The starting design is a 93-residue helical minibinder that lays its first and third helices across the β-sheet of its target, the KH-like domain of the GTPase Der from Pelodictyon phaeoclathratiforme. All structures and effects on binding described here are computed, not measured.

Target sequence: RKISTSVLNKFLEEALSHTHPSTKSGKELKIKYMTQINAAWPVFAFFCNDPLLVQANFRKFLENKLREHFSLEGVPISMRFMQK

Starting binder sequence: STEKERKEAEKRVEEIKEEGDLYLDVLRDFIDEKRASARSKRDARIVKNSEKALADLKKEFKEAVKGGDLEKAEKELEKLHKDVSAVVGVLMQ

Structure prediction before any mutation:
């Protein structure tokens, strides 16, 4: 299954509209956009200012939102954070 | 209106170009990770072949969408997604 990039980015905007991810340094994490490719399983790529700012609790929050919105519970997925 | 339809098609072609660039960026990231972790001559060959594939896919996609034809651009985006996915699949092994 491929979710279109425009649908994914609408999801991203909504998922982050009321959430300010905390970082260890206090610097603001900005996730600019996302897309999906399909290797052995779906790979969701997130393009952000600094992937090192992504904390485990935020990664889990985002994974949970993604799985709930697109009905991916129990589906193997990969999430990748890239500097852009 | 016909002008509204033309502007919507032009906007969609630009979105396709940007989306294709995102797929290529994903492939670049997987190649860079594999290169950093490469420990065998087989890993080095996979990286080399993947870099060639990335260069070819980028060139082919850019040329295919350059003319602004929406139907062609949509077909080429689907092809790029499939081809990038295949190369990433090799890099993930």
């Amino acid at each position: 299954r491929k979710i279109s990039t425009s649908v994914l980015n609408k999801f991203l905007e909504e998922a982050l509209s009321h959430t300010h991810p905390s970082t260890k340094s206090g610097k603001e994490l900005k996730i600019k956009y996302m897309t999906q490719i399909n290797a052995a399983w779906p790979v969701f790529a997130f393009f952000c200012n600094d992937p090192l700012l992504v904390q485990a609790n935020f990664r889990k929050f985002l994974e949970n939102k993604l799985r709930e919105h697109f009905s991916l519970e129990g589906v193997p997925i990969s999430m990748r954070f890239m500097q852009k | 209106s016909t002008e509204k339809e033309r502007k919507e098609a032009e906007k969609r072609v630009e979105e396709i170009k940007e989306e294709g660039d995102l797929y290529l960026d994903v492939l670049r990231d997987f190649i860079d990770e594999k290169r950093a972790s490469a420990r065998s001559k087989r890993d080095a060959r996979i990286v080399k072949n993947s870099e060639k594939a990335l260069a070819d896919l980028k060139k082919e996609f850019k040329e295919a969408v350059k003319g602004g034809d929406l139907e062609k651009a949509e077909k080429e985006l689907e092809k790029l997604h499939k081809d990038v996915s295949a190369v990433v699949g090799v890099l993930m092994q």

On binder helix 1, L22, V26 and F30 cover a largely nonpolar strip that includes target Y33, I37, V43, F47 and M82. Polar contacts surround them: binder E19 and Y23 hydrogen-bond to target T5 and K2, respectively, binder D25 pairs with target K84, and binder D29 and E33 pair with target R80. From helix 3, H81, V84, S85 and V88 gather around target Q36, I37 and N38, while M92 reaches target W41 and V43. Each mutant is compared with the template, the best design up to that point.

## Mutant 1: H81->D

According to the prediction, H81->D makes the binder better at holding the target. The histidine rests against target K2 and I37 and hydrogen-bonds to the backbone of Q36. Aspartate trades these contacts for a salt bridge with K2, and the charge pairing plausibly accounts for the gain. Along the same helix, binder M92 picks up target A40, while binder S85 stops leaning on target N38. This mutant becomes the template.

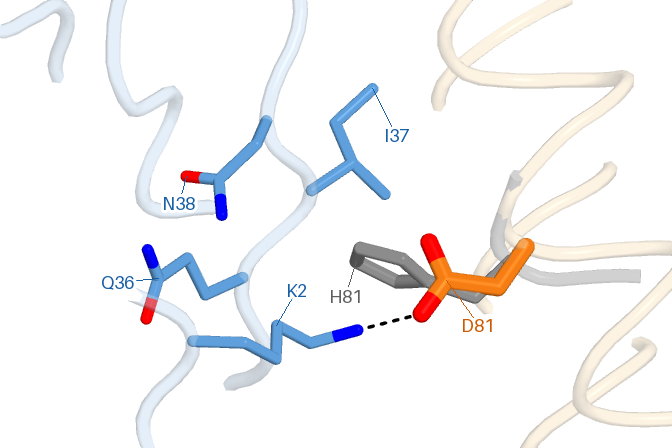
H81->D beside target K2, Q36, I37 and N38, with the old side chain in gray, the new one in orange and target residues in blue. The close-ups each come from a single predicted structure, whose polar contacts are dashed; the text goes by what most predictions agree on, which may be fewer bonds.

## Mutant 2: F30->W and S85->W

Against the template, the pair F30->W and S85->W is predicted to be far worse. Binder F30 normally lies against target V43 and R80, and binder S85 hydrogen-bonds to the backbone of target N38. With two tryptophans, the binder cannot be placed reliably. Excess bulk is a reasonable suspicion, but this mutant does not show at which site. The template stands.

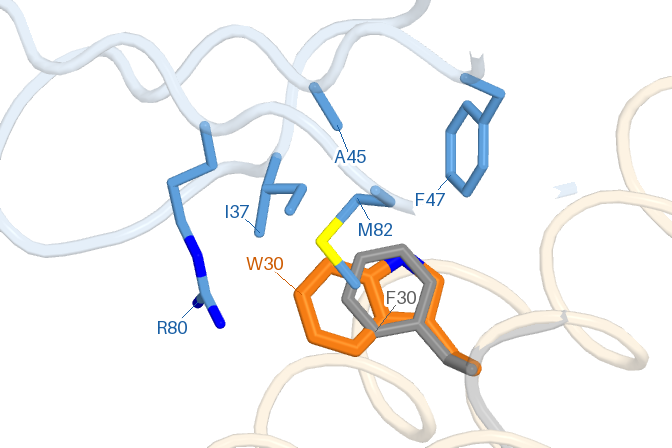
F30->W with target I37, A45, F47, R80 and M82, the old binder overlaid on the new pose.

## Mutant 3: F30->D

F30->D appears to impair predicted binding severely. The aspartate forms a salt bridge with target R80, but the ring's packing against V43 and R80 is gone, and binder D29 and E33 both lose their own bridges to that arginine. A further carboxylate seems only to compete for a charge that is already served, while leaving nonpolar surface uncovered. F30 stays.

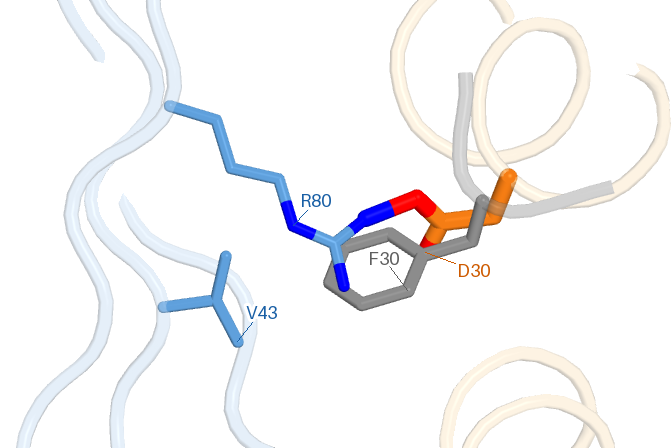
F30->D beside target V43 and R80.

## Mutant 4: L22->N

The prediction has L22->N making the binder worse at holding the target. Leucine contacts target Y33, T35 and F47, whereas asparagine keeps only the aromatic partners. Nearby on helix 1, E19 loses target T5 and Y23 loses its hydrogen bond to target K2. A polar amide is probably a poor match for these rings, since it sheds water without gaining a hydrogen bond to the target. The substitution is dropped.

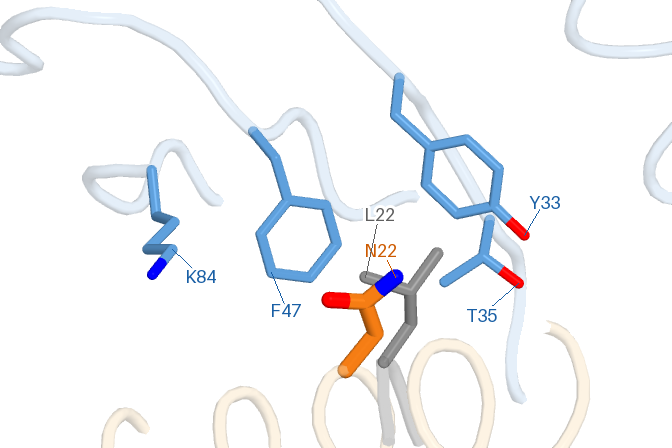
L22->N among target Y33, T35, F47 and K84.

## Mutant 5: V26->F and V88->M

With V26->F and V88->M, computed binding falls far below that of the template. Binder V26 sits on target I37 and M82, but phenylalanine meets Y33, T35 and F47 instead. On helix 3, M88 keeps the valine's contact with target I37 and loses A39. The whole binder shifts, separating its E19 from target T5. The larger side chains may not fit the original arrangement, though their effects cannot be separated. Neither is kept.

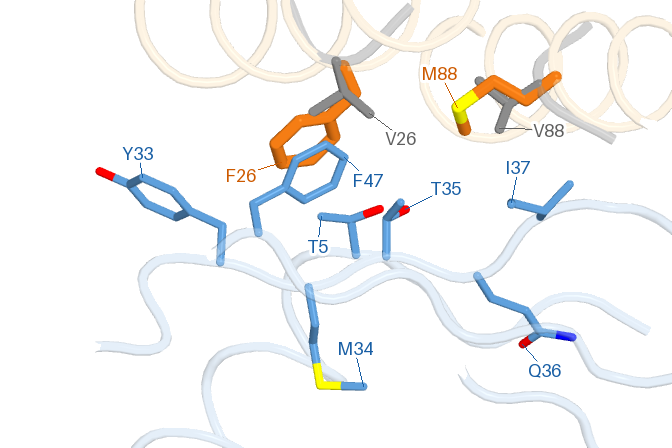
V26->F and V88->M with target T5, Y33, M34, T35, Q36, I37 and F47, the old binder overlaid on the new pose.

## Mutant 6: Y23->H, D25->V and V26->Y

Together, Y23->H, D25->V and V26->Y appear to weaken modelled binding greatly. In the template, Y23 hydrogen-bonds to target K2 and covers T35 and I37, D25 engages target F47 and K84, and V26 rests on target I37 and M82. The mutant has no dependable bound arrangement, so its contacts cannot identify a cause. A large ring at position 26 is, however, a feature shared with mutant 5. The template is unchanged.

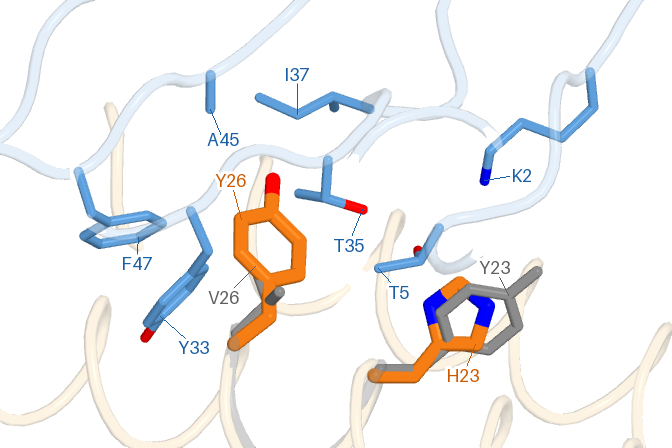
V26->Y and Y23->H with target K2, T5, Y33, T35, I37, A45 and F47, the old binder overlaid on the new pose.

## Mutant 7: D29->Y, E78->D and D81->H

According to the prediction, D29->Y, E78->D and D81->H make the binder slightly better at holding the target. Binder Y29 gives up a salt bridge with target R80 and lies against both R80 and M82, whose long side chains suit an aromatic face. Binder D78 only grazes target K2, where E78 has no steady partner. The restored H81 exchanges the K2 salt bridge for its original contacts with target K2, Q36 and I37.

Elsewhere, binder V26 and S85 gain packing against target F47 and N38, while binder V88 and M92 lose target A39 and A40. The small net gain belongs to the set, and all three substitutions enter the template.

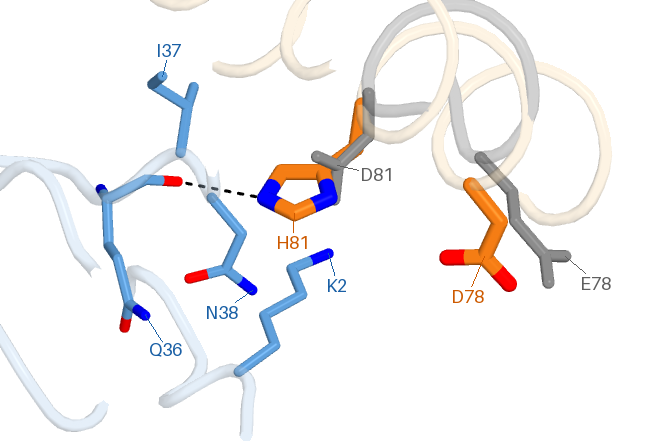
D81->H and E78->D beside target K2, Q36, I37 and N38.

## Mutant 8: E33->W

Set beside the template, E33->W is computed to be about equivalent. The glutamate's salt bridge with target R80 gives way to a glancing contact from tryptophan, while binder D78 gains a bridge to target K2. Either the E33 bridge contributes little or the new pairing offsets its loss. The template keeps E33.

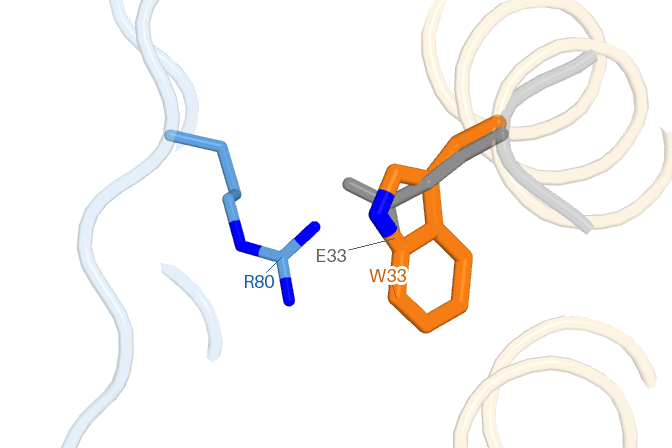
E33->W beside target R80.

## Mutant 9: D25->S and G89->A

D25->S with G89->A appears to improve predicted binding. Binder S25 stays against target F47 but lacks the aspartate's salt bridge to K84. Binder A89 settles onto target A39, which glycine only brushes. Removing a charge beside an aromatic ring may help, as may a methyl group that adds contact and favors a helix. Neither is tested alone, and both are carried forward.

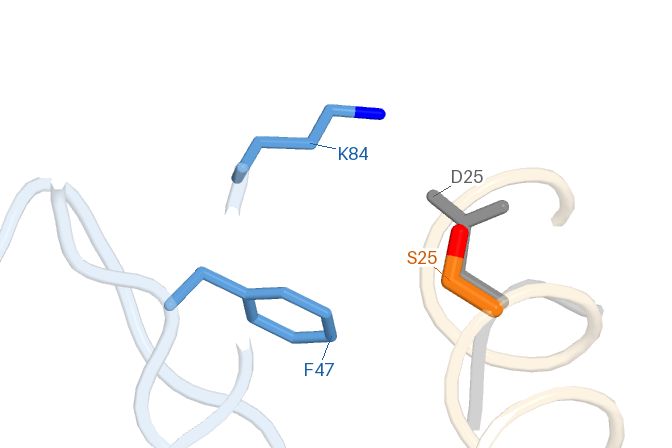
D25->S beside target F47 and K84.

## Mutant 10: Y29->Q and S85->L

By prediction, Y29->Q and S85->L leave the binder much worse at holding the target. One removes the ring lying on target R80 and M82. The other puts a branched hydrocarbon in place of a serine that hydrogen-bonds to the backbone of target N38. No trustworthy placement emerges, so either could be responsible, and both are set aside.

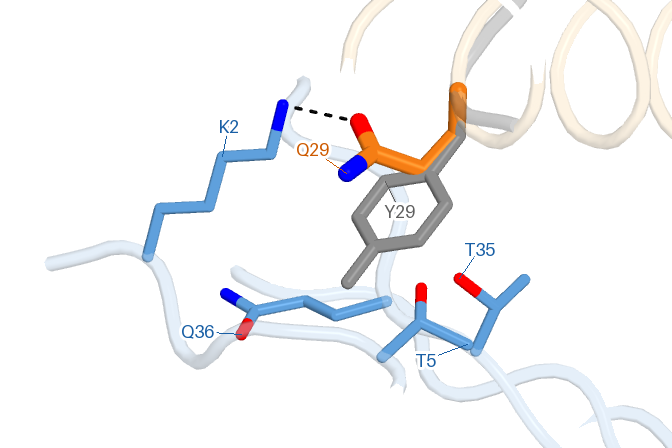
Y29->Q with target K2, T5, T35 and Q36, the old binder overlaid on the new pose.

## Mutant 11: Y29->V and F30->V

Relative to the template, Y29->V with F30->V gives a far worse prediction. V29 reaches target M82 but not R80, and V30 loses target V43 and only skims R80 and M82. Helix 3 contacts also change: V84 replaces H81 against target I37, and M92 meets target R80. Valine is nonpolar, but probably too short to replace these rings, and its β-branching is less suited to a helix. Both aromatic residues stay.

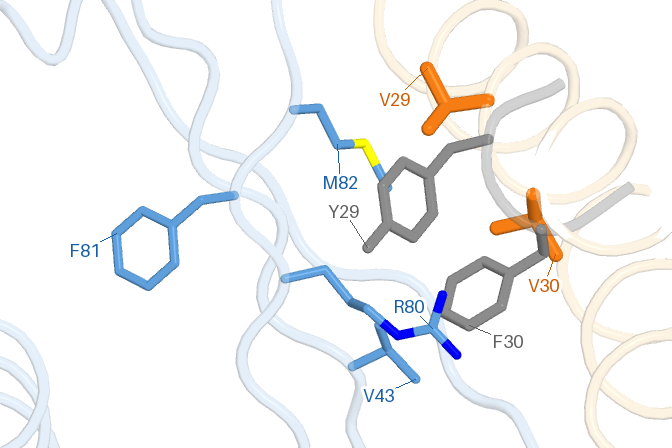
Y29->V and F30->V beside target V43, R80, F81 and M82.

## Mutant 12: L22->P and Y29->E

L22->P and Y29->E appear to damage modelled binding badly. Proline keeps target Y33 and T35 but exchanges F47 for T5. Glutamate touches target M82 without pairing with R80. Binder E19 rearranges its hydrogen bonds around target T5 and S6, binder Y23 loses its bond to target K2, and binder V26 leaves target M82. Proline, which lacks a backbone NH, may distort helix 1, although the lost ring could also matter. The template stands.

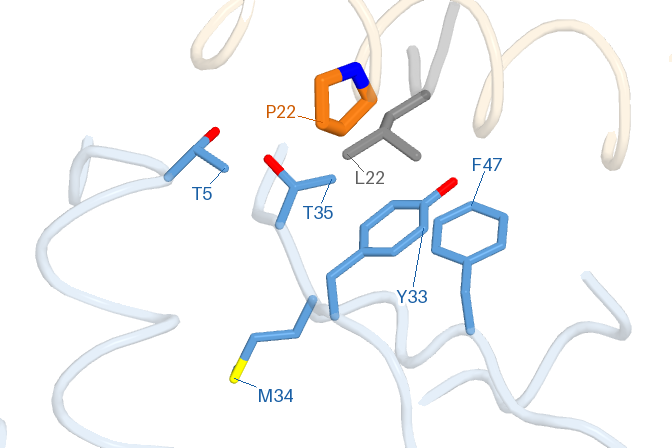
L22->P among target T5, Y33, M34, T35 and F47.

## Mutant 13: Y23->T and S85->M

The prediction is that Y23->T and S85->M make the binder far worse at holding the target. Threonine is probably too short to span target K2, T35 and I37 as tyrosine does, and methionine has no hydroxyl to offer the backbone of target N38. The binder's position is too uncertain to check either idea. Neither substitution is retained.

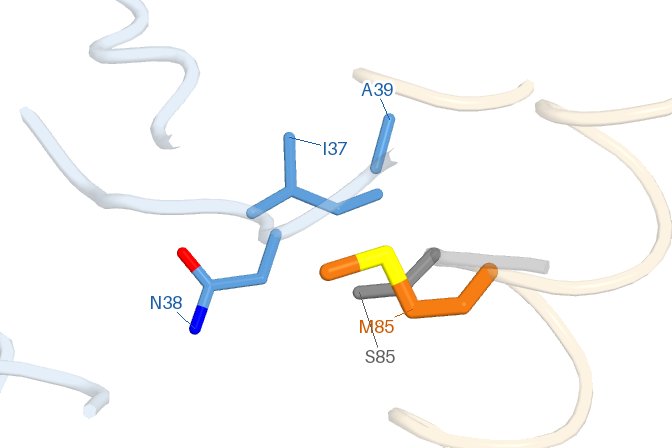
S85->M beside target I37, N38 and A39.

## Mutant 14: S85->W

Compared with the template, S85->W is computed to be far worse. Serine fits against target N38 and hydrogen-bonds to its backbone, whereas tryptophan leaves the binder without a convincing placement. Here the loss traces to position 85 alone, suggesting that helix 3 passes too close to the target to admit a large side chain. The same constraint could explain mutants 2, 10 and 13, without clearing their other substitutions. S85 stays.

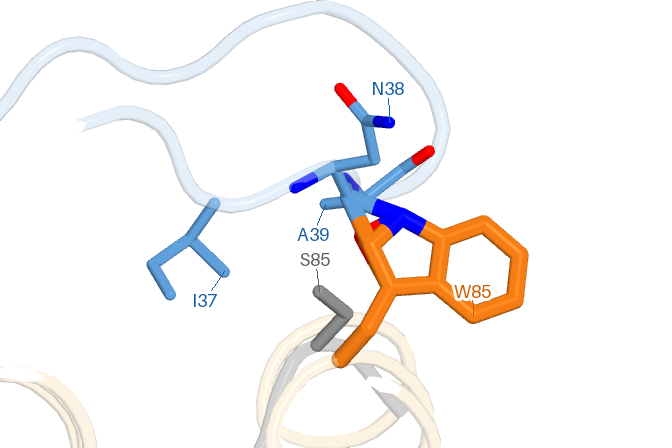
S85->W beside target I37, N38 and A39.

## Mutant 15: H81->L

H81->L appears to have little effect on predicted binding. Leucine preserves the packing against target K2 and I37 but cannot hydrogen-bond to the Q36 backbone. Binder V84 and M92 gain target I37 and W41, while binder V26 and S85 lose packing against target F47 and N38. The histidine's hydrogen bond thus seems dispensable, but with no clear gain the template keeps H81.

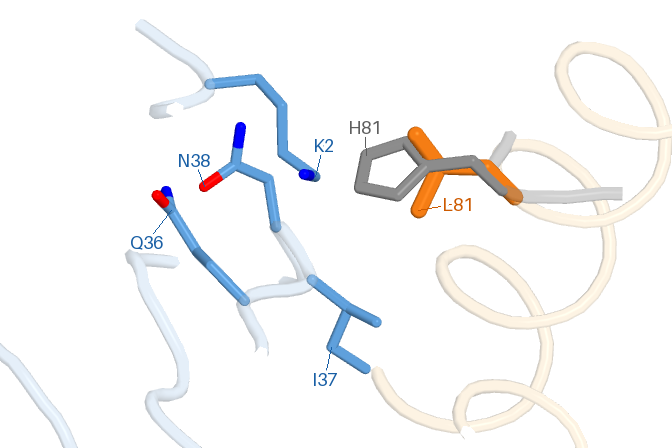
H81->L beside target K2, Q36, I37 and N38.

## Mutant 16: L22->A and N49->D

According to the prediction, L22->A and N49->D make the binder better at holding the target. Alanine keeps target Y33 and F47 and lets go of T35, while binder M92 gains target W41. Position 49, on helix 2, has no steady target contact before or after. Since asparagine at 22 touches the same rings yet fares worse than leucine, a nonpolar, helix-favoring side chain may matter more than reaching T35. An indirect contribution from D49 cannot be excluded. Both substitutions are kept.

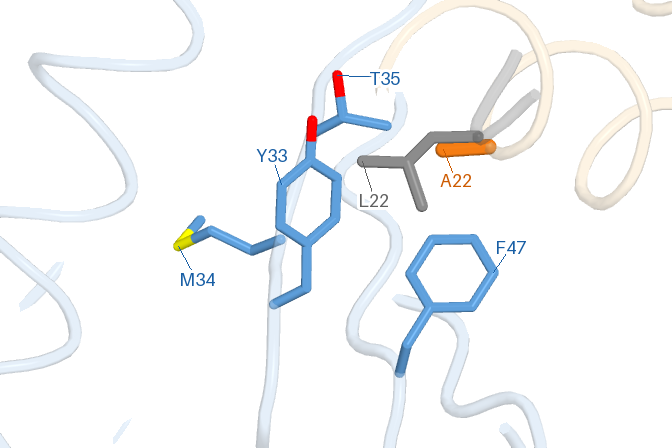
L22->A among target Y33, M34, T35 and F47.

## What the target asks of a binder

Mutant 16 is the best design of the series, with a confidently modelled interface and predicted binding far better than at the start. It carries L22->A, D25->S, D29->Y, N49->D, E78->D and G89->A.

Final binder sequence: STEKERKEAEKRVEEIKEEGDAYLSVLRYFIDEKRASARSKRDARIVKDSEKALADLKKEFKEAVKGGDLEKAEKELDKLHKDVSAVVAVLMQ

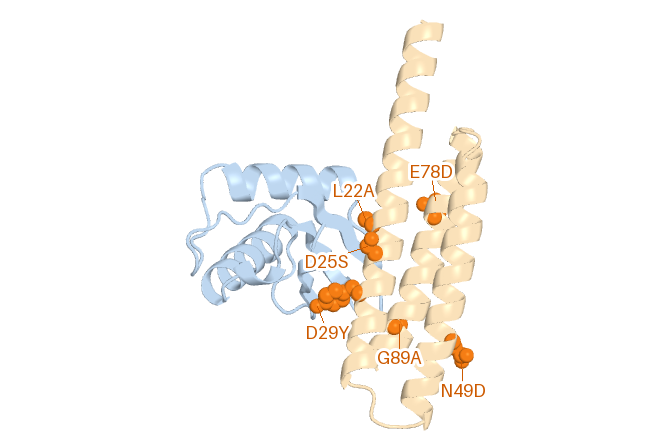
The whole final complex, with the target in pale blue, the binder in pale orange and side chains that differ from the start as orange spheres.

On binder helix 1, the predictions favor compact side chains over the sheet: alanine at 22 against target Y33 and F47, serine at 25 against target F47, and valine at 26 against target I37 and M82. Aromatic residues flank them, with Y23 reaching target K2, T35 and I37, and Y29 and F30 covering target V43, R80 and M82. Among these, only F30 is supported by a substitution made alone; the other preferences rest mainly on combined changes. Binder E19 and E33 supply charged partners for target K2 and R80, although E33 is replaceable.

On helix 3, the predictions favor a small hydrogen-bonding serine at 85 against target N38, followed by nonpolar V88, A89 and M92 along target I37, A39, W41 and V43. Position 81 is tolerant, accepting histidine, aspartate or leucine. The predictions weigh most directly against bulk at binder position 85, an acid at 30 and a polar amide at 22. With less certainty, they also discourage large rings at 26, proline at 22 and shortening the aromatic pair at 29 and 30.